The target is the bacterial ribosomal RNA large subunit methyltransferase H: MRISLISAANRMPDWVNSAVKDYQQRLGKDIQLQIVDIPLNKRGKNANITKFMEKEGQLMLRAAKSSDHLIALDVKGTRLSTEKMSAKFNDFLHQGVNIALLMGGPEGLSEQCKQACKTHWSLSDLTLPHPLARVLVTEQIYRCWSILHGHPYHK

The starting binder is a 121-residue nanobody: QVQLVESGGGLVQPGGSLRLSCAASGIKVSYPVMGWYRQAPGKQRELVARSLTDDIIYYADSVKGRFTISRDNDKSTVYLQMNSLKPEDTAVYYCNIWGYDPDRGESYESWGQGTQVTVSS

Modelled complex:
Amino acid sequence: MRISLISAANRMPDWVNSAVKDYQQRLGKDIQLQIVDIPLNKRGKNANITKFMEKEGQLMLRAAKSSDHLIALDVKGTRLSTEKMSAKFNDFLHQGVNIALLMGGPEGLSEQCKQACKTHWSLSDLTLPHPLARVLVTEQIYRCWSILHGHPYHK
Amino acid sequence: QVQLVESGGGLVQPGGSLRLSCAASGIKVSYPVMGWYRQAPGKQRELVARSLTDDIIYYADSVKGRFTISRDNDKSTVYLQMNSLKPEDTAVYYCNIWGYDPDRGESYESWGQGTQVTVSS
Repeated sequence: MRISLISAANRMPDWVNSAVKDYQQRLGKDIQLQIVDIPLNKRGKNANITKFMEKEGQLMLRAAKSSDHLIALDVKGTRLSTEKMSAKFNDFLHQGVNIALLMGGPEGLSEQCKQACKTHWSLSDLTLPHPLARVLVTEQIYRCWSILHGHPYHK
Repeated sequence: QVQLVESGGGLVQPGGSLRLSCAASGIKVSYPVMGWYRQAPGKQRELVARSLTDDIIYYADSVKGRFTISRDNDKSTVYLQMNSLKPEDTAVYYCNIWGYDPDRGESYESWGQGTQVTVSS
């Protein structure tokens, strides 16, 4: 199964990139995590935020494959425990479905992105800066994999 | 509740054309995802075309260049223009619509009853 983490994001700090790469490399052959970054438009004094969100959202949707199951990462989405998330990944694995996780920029996902996603997940009620959210998502994907394979990490 | 009314199916000779229509009512969002699927006897339902947005459209490889999906958002209607029809295109064609209502935190998905398309000499 391929999981694409598609993010509207600028360059991440080195510690974020190292953490993401560490979890990405620990995944078994059955889950392939790809990181796809969509550059943010510069938010200057006179920026039209809605227009930038729409442009970024269109690029995010185009970066997904036509067969991908689109999941919006949104604080208003369905809250999932790690166990429930792992069960969902197991279902996708058995269906032969690839996944695209969409993570918006500072203002979140555009309305068009949210409407295009069949599934909406909330990973936390907390407001997280994008660098921490990226590490969290990557860690949870690895934790879900560890549950599916009985790996002691999930404990 | 979203309700779908399909039309335009029928019997046609190879090389012929048909236009399927699917009119939806009860849609709660401005830009639902709209698509067409088909199911031949003894086979699984497969995606034919999907309009993710007005500008982002996917086609199955078997229909690229022959089929065109289009939508009229004001009428909540999705169309499938099918040209150069082949016997392999014989199936029941289903309209599918889904969306997400961010105010209620609920997704919805609806399927049409299906319309038969038969391509035979």

The site spans two helical stretches of the target, one carrying Gln58, Leu61 and Arg62, the other running from Glu111 to Ala116. Beside them lie Ser66 and Lys118 in loops, and Leu70 and His120 on strands. At the start, the nanobody's CDR1 loop sits against target Gln115 and Ala116, CDR2 reaches from Leu61 and Ser66 across to Gln112, and CDR3 meets Lys118 and His120.

Residues are numbered sequentially along each chain, not by an antibody scheme. Every structure and every effect on binding here comes from computation, not from an experiment.

## Step 1: Positions 29 and 98

What's the binding outcome of V29S+W98H?

Result: A predicted improvement, and this variant becomes the running best.

In CDR1, Val29 only rests against target Gln115, whereas the hydroxyl of Ser29 hydrogen-bonds to it. In CDR3, His98 packs against target Lys118 as the larger tryptophan does. Nearby, binder Tyr100 gains packing and a backbone hydrogen bond with Gln115, while binder Tyr31 gives up its own backbone bond to that residue and Leu52 leaves target Leu70. A small polar partner plausibly suits the glutamine, but the replacements arrive together, so neither can claim the gain.

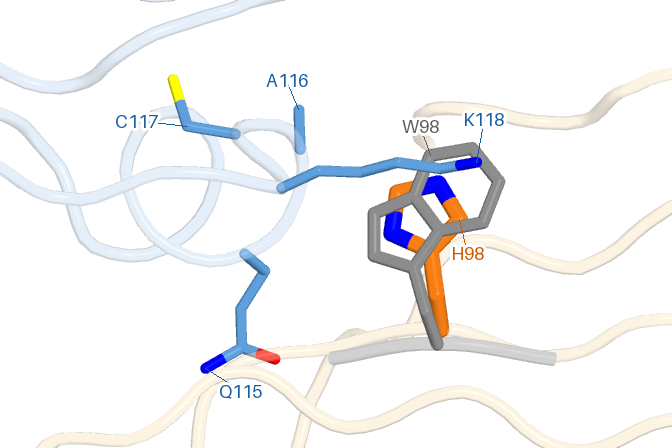
W98H beside target Gln115, Ala116, Cys117 and Lys118, with the old side chain in gray, the new one in orange and target residues in blue. Each close-up shows one of several predicted models, with close polar atoms joined by dashes; the text follows the consensus of the predictions, so the two can differ.

## Step 2: Positions 29, 32 and 100

Does S29H+P32Y+Y100F make a better binder, a worse binder or an equivalent one?

Result: A far worse binder, by prediction.

In the running best, Ser29 hydrogen-bonds to target Gln115 and Pro32 grazes it, while Tyr100 lies against target Lys114, Gln115 and His120. The variant puts larger rings at both CDR1 positions and strips the hydroxyl from Tyr100. It cannot be placed reliably on the target, so there are no new contacts to show which change does the damage.

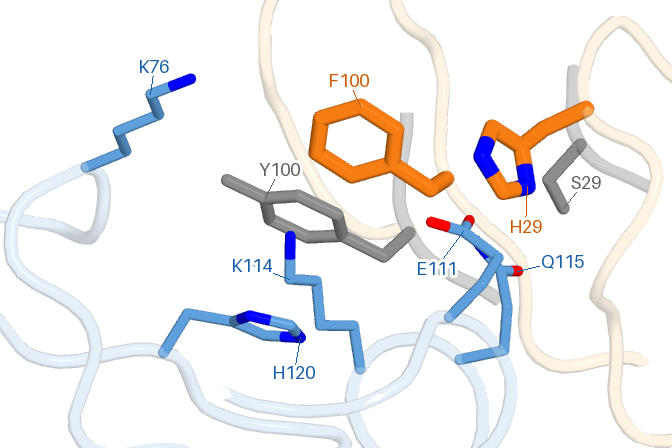
Y100F and S29H, laid onto the earlier pose, near target Glu111, Lys114, Gln115 and His120.

## Step 3: Position 56

Is I56T bad news for binding?

Result: Yes, predicted binding suffers.

Ile56 in CDR2 nestles against target Gln58, Leu61 and Arg62. Threonine keeps Leu61 and Arg62 but loses Gln58. It is shorter, and it also brings a hydroxyl to a surface formed partly by a leucine, which probably makes it a poorer match.

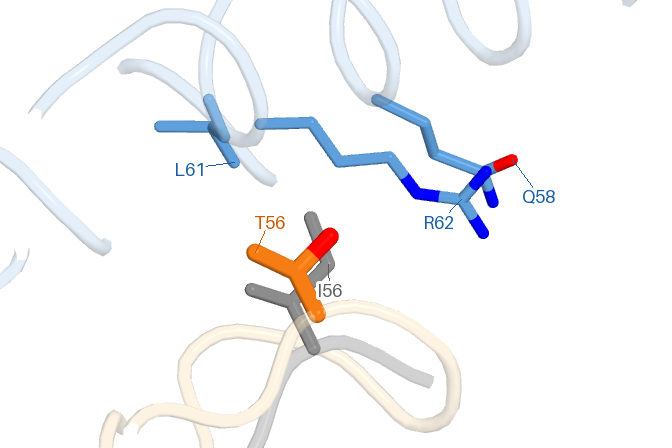
I56T with target Gln58, Leu61 and Arg62.

## Step 4: Position 32

After P32F, how well does this nanobody bind?

Result: Far less well than before, the prediction says.

Pro32 makes only glancing contact with target Gln115, yet with phenylalanine in its place no dependable binding pose emerges. So faint a contact doesn't explain so large a loss. The aromatic ring may crowd the interface or disturb the shape of CDR1, which would also fit the tyrosine tried here in step 2.

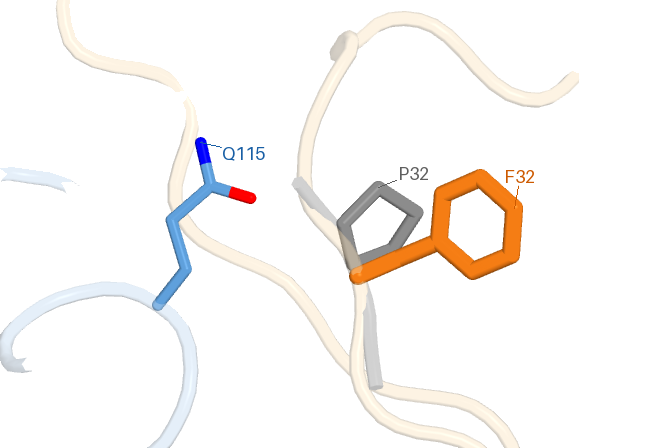
P32F next to target Gln115.

## Step 5: Positions 31, 33 and 50

How does the Y31E+V33A+R50V variant bind compared with the running best?

Result: It is predicted to bind much more weakly.

All three original residues touch the target. In CDR1, Tyr31 leans on target Gln112 and Val33 on Ala116, while Arg50 in CDR2 hydrogen-bonds to the backbone of target Ser66. The replacements trade a ring for a negative charge, shrink a hydrophobic side chain and remove arginine's hydrogen-bonding group. Any of these could matter, and the modelled complex is too uncertain to separate them.

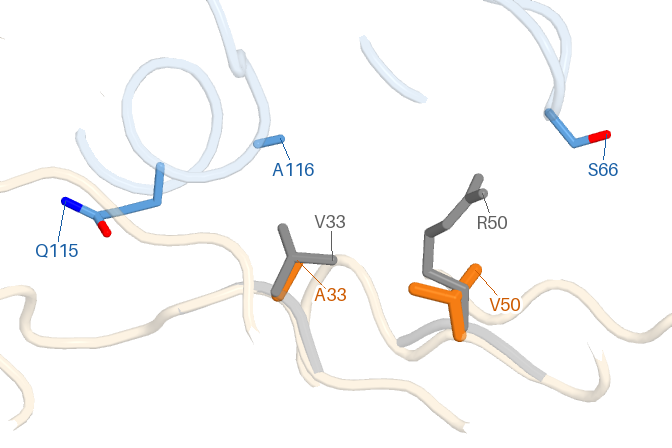
V33A and R50V, overlaid on the earlier pose, with target Ser66, Gln115 and Ala116.

## Step 6: Positions 32, 53 and 98

Is P32Q+T53N+H98Q affinity-enhancing, affinity-reducing or affinity-neutral?

Result: About affinity-neutral as computed, so the step 1 design remains the running best.

Asn53 in CDR2 keeps threonine's packing against target Gln112 and adds hydrogen bonds to target Gln58 and Gln112. Binder Gln98 stays against target Lys118 and bonds to the backbone of Gln115 and Ala116. Binder Gln32, like the proline, only brushes Gln115. Elsewhere, Tyr31 picks up target Glu54 and Glu111, and Ser107 packs against target Lys118.

In exchange, the binder loses the hydrogen bonds from Arg50 to target Ser66 and from Asp55 to target Arg62, plus the salt bridge from Glu109 to target Lys118. Gains and losses appear to cancel, a reminder to look across the whole interface before celebrating a new hydrogen bond.

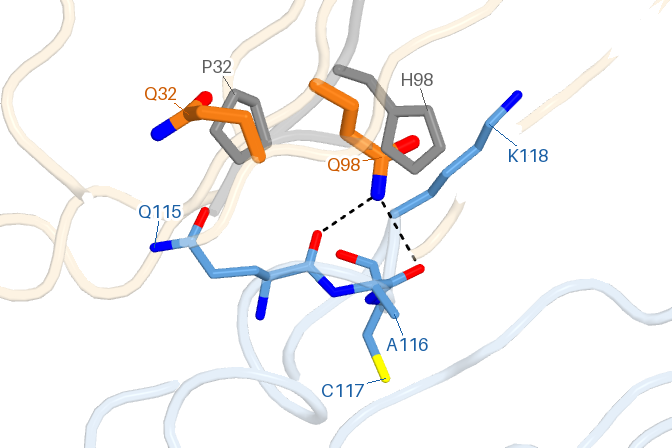
H98Q and P32Q with target Gln115, Ala116, Cys117 and Lys118.

## Step 7: Positions 31 and 108

What does Y31W+Y108S do to binding?

Result: It brings a large predicted reduction.

Tyr31 packs against target Gln112, and Tyr108 in CDR3 just skims target Gln115. The variant has no trustworthy pose to compare. Tryptophan may be too bulky at position 31, or the Tyr108 ring may help support CDR3, but the contacts settle neither idea.

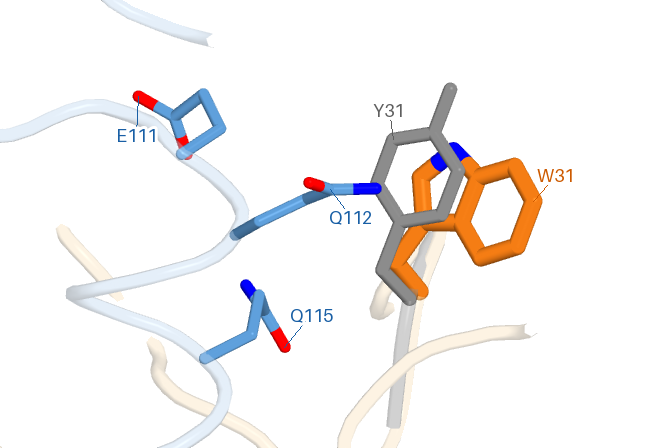
Y31W near target Glu111, Gln112 and Gln115.

## Step 8: Positions 33 and 100

How does V33M+Y100W rate: better binder, worse binder or equivalent?

Result: A much worse binder in the computation.

Val33 sits against target Ala116, and Tyr100 spreads over target Lys114, Gln115 and His120. Both replacements are larger, and with them the nanobody finds no convincing fit. If these spots are already snug, extra bulk would push the surfaces apart, though either change alone might be responsible.

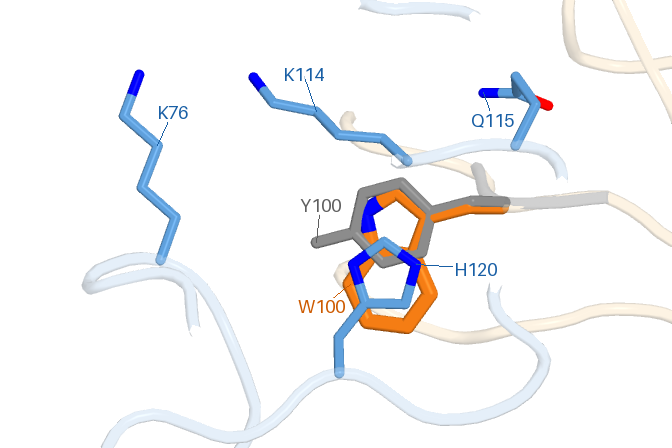
Y100W among target Lys76, Lys114, Gln115 and His120.

## Step 9: Position 107

Honestly, is S107T bad news for binding?

Result: No, good news: predicted binding rises, and Thr107 joins the running best.

Ser107 in CDR3 hydrogen-bonds to the backbone of target Lys118. Threonine instead packs against Lys118 and His120. Its extra methyl group probably fits against the lysine's hydrocarbon stem and the histidine ring, and here that seems to be worth more than the lost bond.

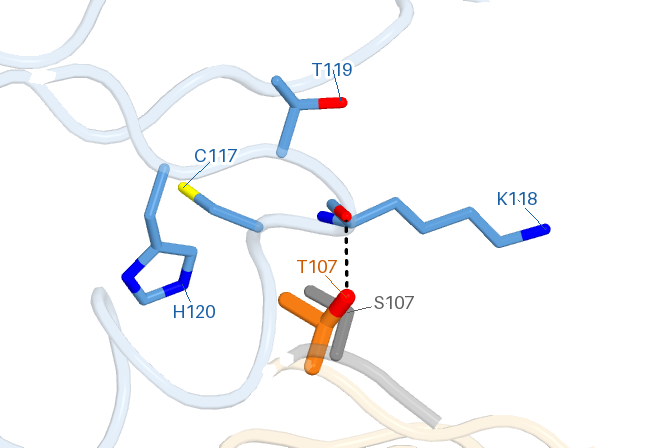
S107T with target Cys117, Lys118, Thr119 and His120.

## Step 10: Positions 55, 56 and 58

After D55E+I56V+Y58D, how well does the design bind?

Result: Better than before, by prediction, and all three CDR2 replacements carry forward.

Asp55 makes a backbone hydrogen bond to target Arg62, while the longer Glu55 packs against target Gln58. Val56 keeps isoleucine's contacts with target Gln58, Leu61 and Arg62, and binder Asp58 takes over tyrosine's place against target Ser66. Binder Leu52 also shifts from target Ala116 to Leu61.

The added negative charge may suit the neighbourhood of Arg62, although no salt bridge to it appears and no replacement is tested alone. Valine is about the size of threonine, which hints that polarity, more than size, is the trouble in step 3.

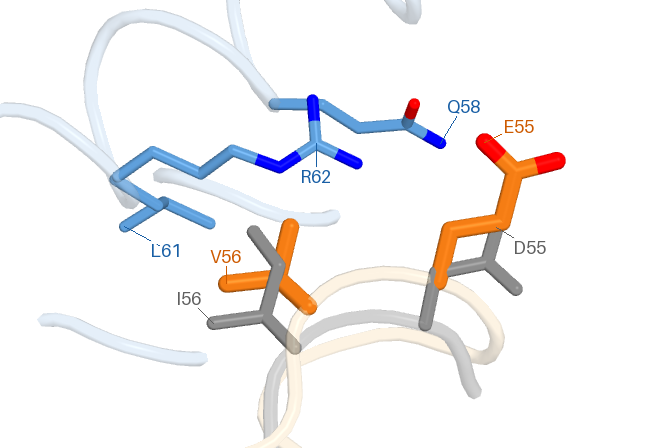
I56V and D55E with target Gln58, Leu61 and Arg62.

## Step 11: Positions 30, 31 and 102

Compared with the running best, how does S30K+Y31G+P102S bind?

Result: It is expected to bind more tightly, and it becomes the running best.

Ser30 in CDR1 has no stable contact, and Lys30 only brushes target Glu111 and Gln115. Gly31 gives up tyrosine's packing against target Gln112 and merely grazes Gln115. Position 102 in CDR3 has no lasting contact before or after. The contacts don't explain the gain. A positive charge near Glu111 or a change in loop flexibility might contribute.

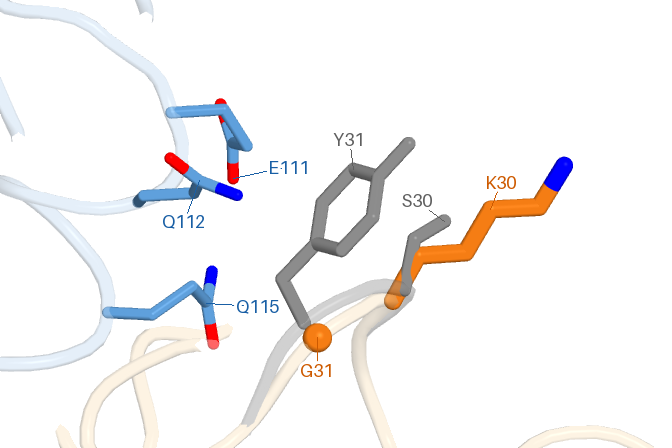
Y31G and S30K near target Glu111, Gln112 and Gln115.

## Step 12: Position 29

Which label fits S29Q: affinity-enhancing, affinity-reducing or affinity-neutral?

Result: Affinity-reducing, as modelled, so serine stays.

Ser29 hydrogen-bonds to target Gln115, whereas Gln29 makes only faint contact with target Glu111 and Gln115. Glutamine is perfectly able to form hydrogen bonds, so the likely problem is reach: its polar end sits too far from the backbone to take the hydroxyl's place.

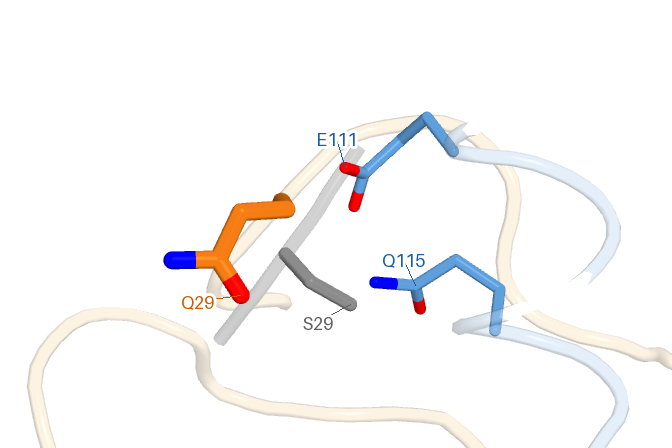
S29Q with target Glu111 and Gln115.

## Step 13: Positions 29, 58 and 100

What's the outcome for binding with S29Q+D58E+Y100L?

Result: A steep predicted reduction.

This variant replaces the serine that bonds to target Gln115, lengthens the acid beside target Ser66, and removes the ring lying across target Lys114, Gln115 and His120. No reliable pose results. S29Q alone costs less, so the other replacements probably add to the harm, with the loss of the broad tyrosine surface a natural suspect.

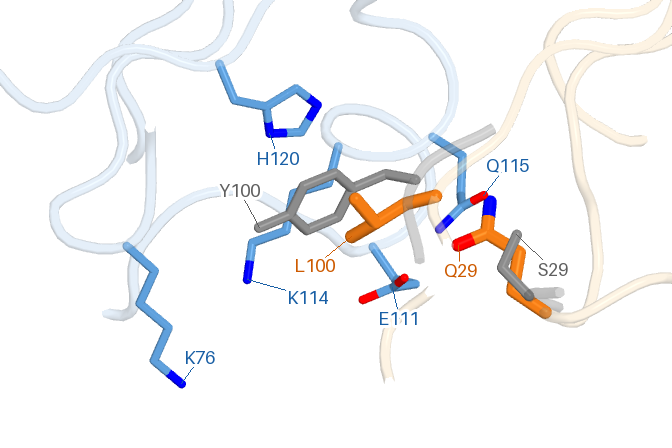
Y100L and S29Q, laid onto the earlier pose, with target Glu111, Lys114, Gln115 and His120.

## Step 14: Positions 31, 33 and 99

Is G31K+V33A+G99A a better, worse or equivalent binder?

Result: A far worse binder, according to the prediction.

Lys31 turns glycine's light touch on target Gln115 into a backbone hydrogen bond, but Ala33 loses valine's packing against target Ala116. Ala99 in CDR3, like the glycine, hardly meets Gln115. On either side of it, however, His98 loses target Ala116 and Tyr100 loses its backbone bond to target Gln115. Thr107 also comes away from target Lys118.

New contacts, including a salt bridge from binder Glu55 to target Arg62, fail to compensate. The fit around Gln115 and Ala116 appears to matter more than these additions.

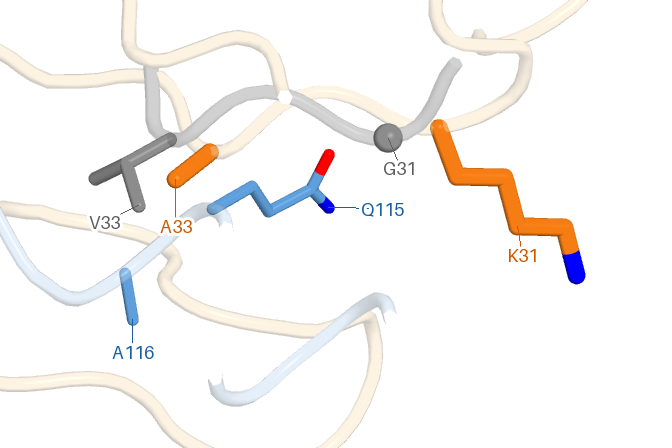
V33A and G31K with target Gln115 and Ala116.

## Step 15: Position 56

Does V56P spell trouble for binding?

Result: Yes, predicted binding suffers badly.

Val56 rests against target Gln58, Leu61 and Arg62, and with proline there the complex no longer takes a well-defined form. Proline is nonpolar too, but it restricts the backbone and lacks an amide hydrogen, so it probably distorts this part of CDR2.

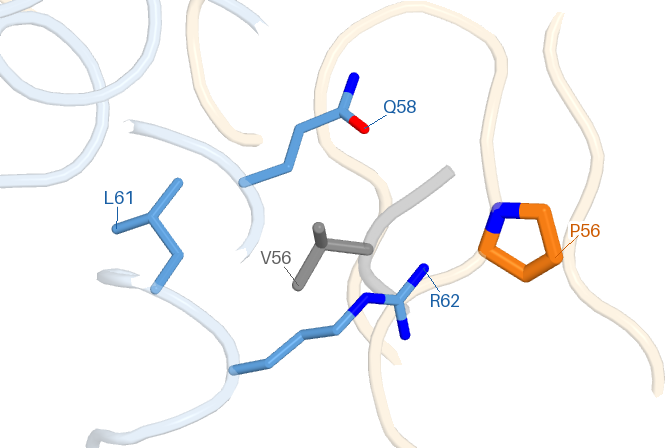
V56P, overlaid on the earlier pose, with target Gln58, Leu61 and Arg62.

## Step 16: Position 100

After Y100N, how well does the nanobody bind?

Result: It is expected to bind far less well than before.

Tyr100 covers target Lys114, Gln115 and His120 and makes a backbone hydrogen bond to Gln115. Changing it alone to asparagine leaves no credible pose. A small polar side chain presumably cannot supply the broad packing surface of tyrosine.

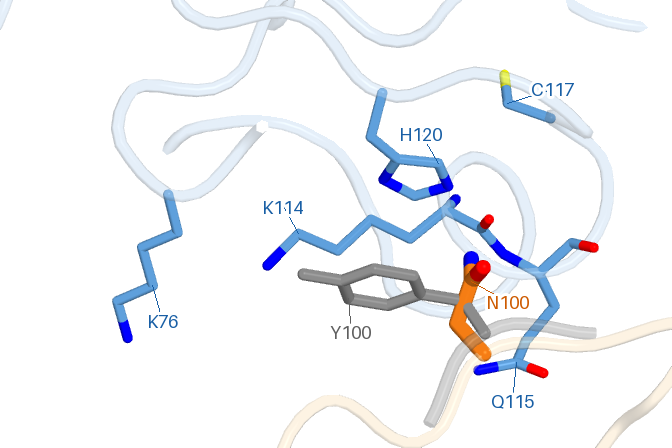
Y100N, laid onto the earlier pose, with target Lys76, Lys114, Gln115, Cys117 and His120.

## What this target wants

The best design overall comes from step 11 and is predicted to bind far better than the start. It carries V29S+S30K+Y31G+D55E+I56V+Y58D+W98H+P102S+S107T.

Its sequence is: QVQLVESGGGLVQPGGSLRLSCAASGIKSKGPVMGWYRQAPGKQRELVARSLTDEVIDYADSVKGRFTISRDNDKSTVYLQMNSLKPEDTAVYYCNIHGYDSDRGETYESWGQGTQVTVSS

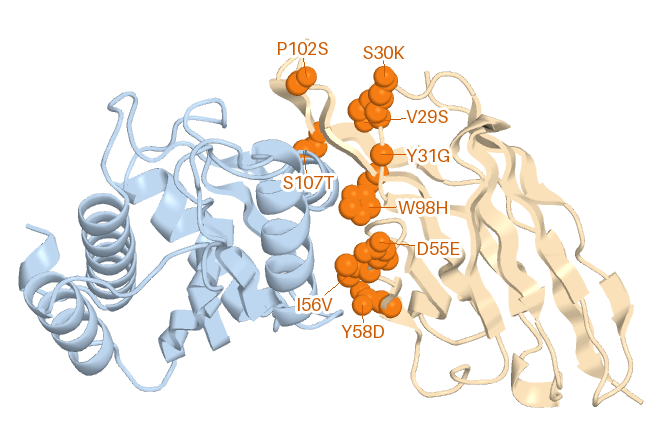
The whole final complex, with the target in pale blue, the binder in pale orange and side chains that differ from the start as orange spheres.

The predictions favor a close fit around target Gln115 and Ala116. On the binder, that means a short hydrogen-bonding serine at 29, valine at 33 and tyrosine at 100. Every variant that alters 33 or 100 does far worse, although only Y100N isolates one of them. Around target Lys118, the favored arrangement combines packing from binder His98 and Thr107 with a salt bridge from Glu109.

Along target Gln58, Leu61 and Arg62, the predictions favor a branched hydrophobic side chain at binder position 56, supported by Leu52 and Glu55. In the final model, Glu55 hydrogen-bonds to target Gln58 and makes a backbone bond to Arg62. Binder Arg50 and Asp58 meet target Ser66, and Thr53 rests against target Gln112.

The predictions argue against an aromatic ring at binder position 32, glutamine at 29, threonine or proline at 56, and giving up Tyr100. They also offer no reward here for new polar contacts that come at the expense of the existing fit around target Gln115, Ala116 and Lys118.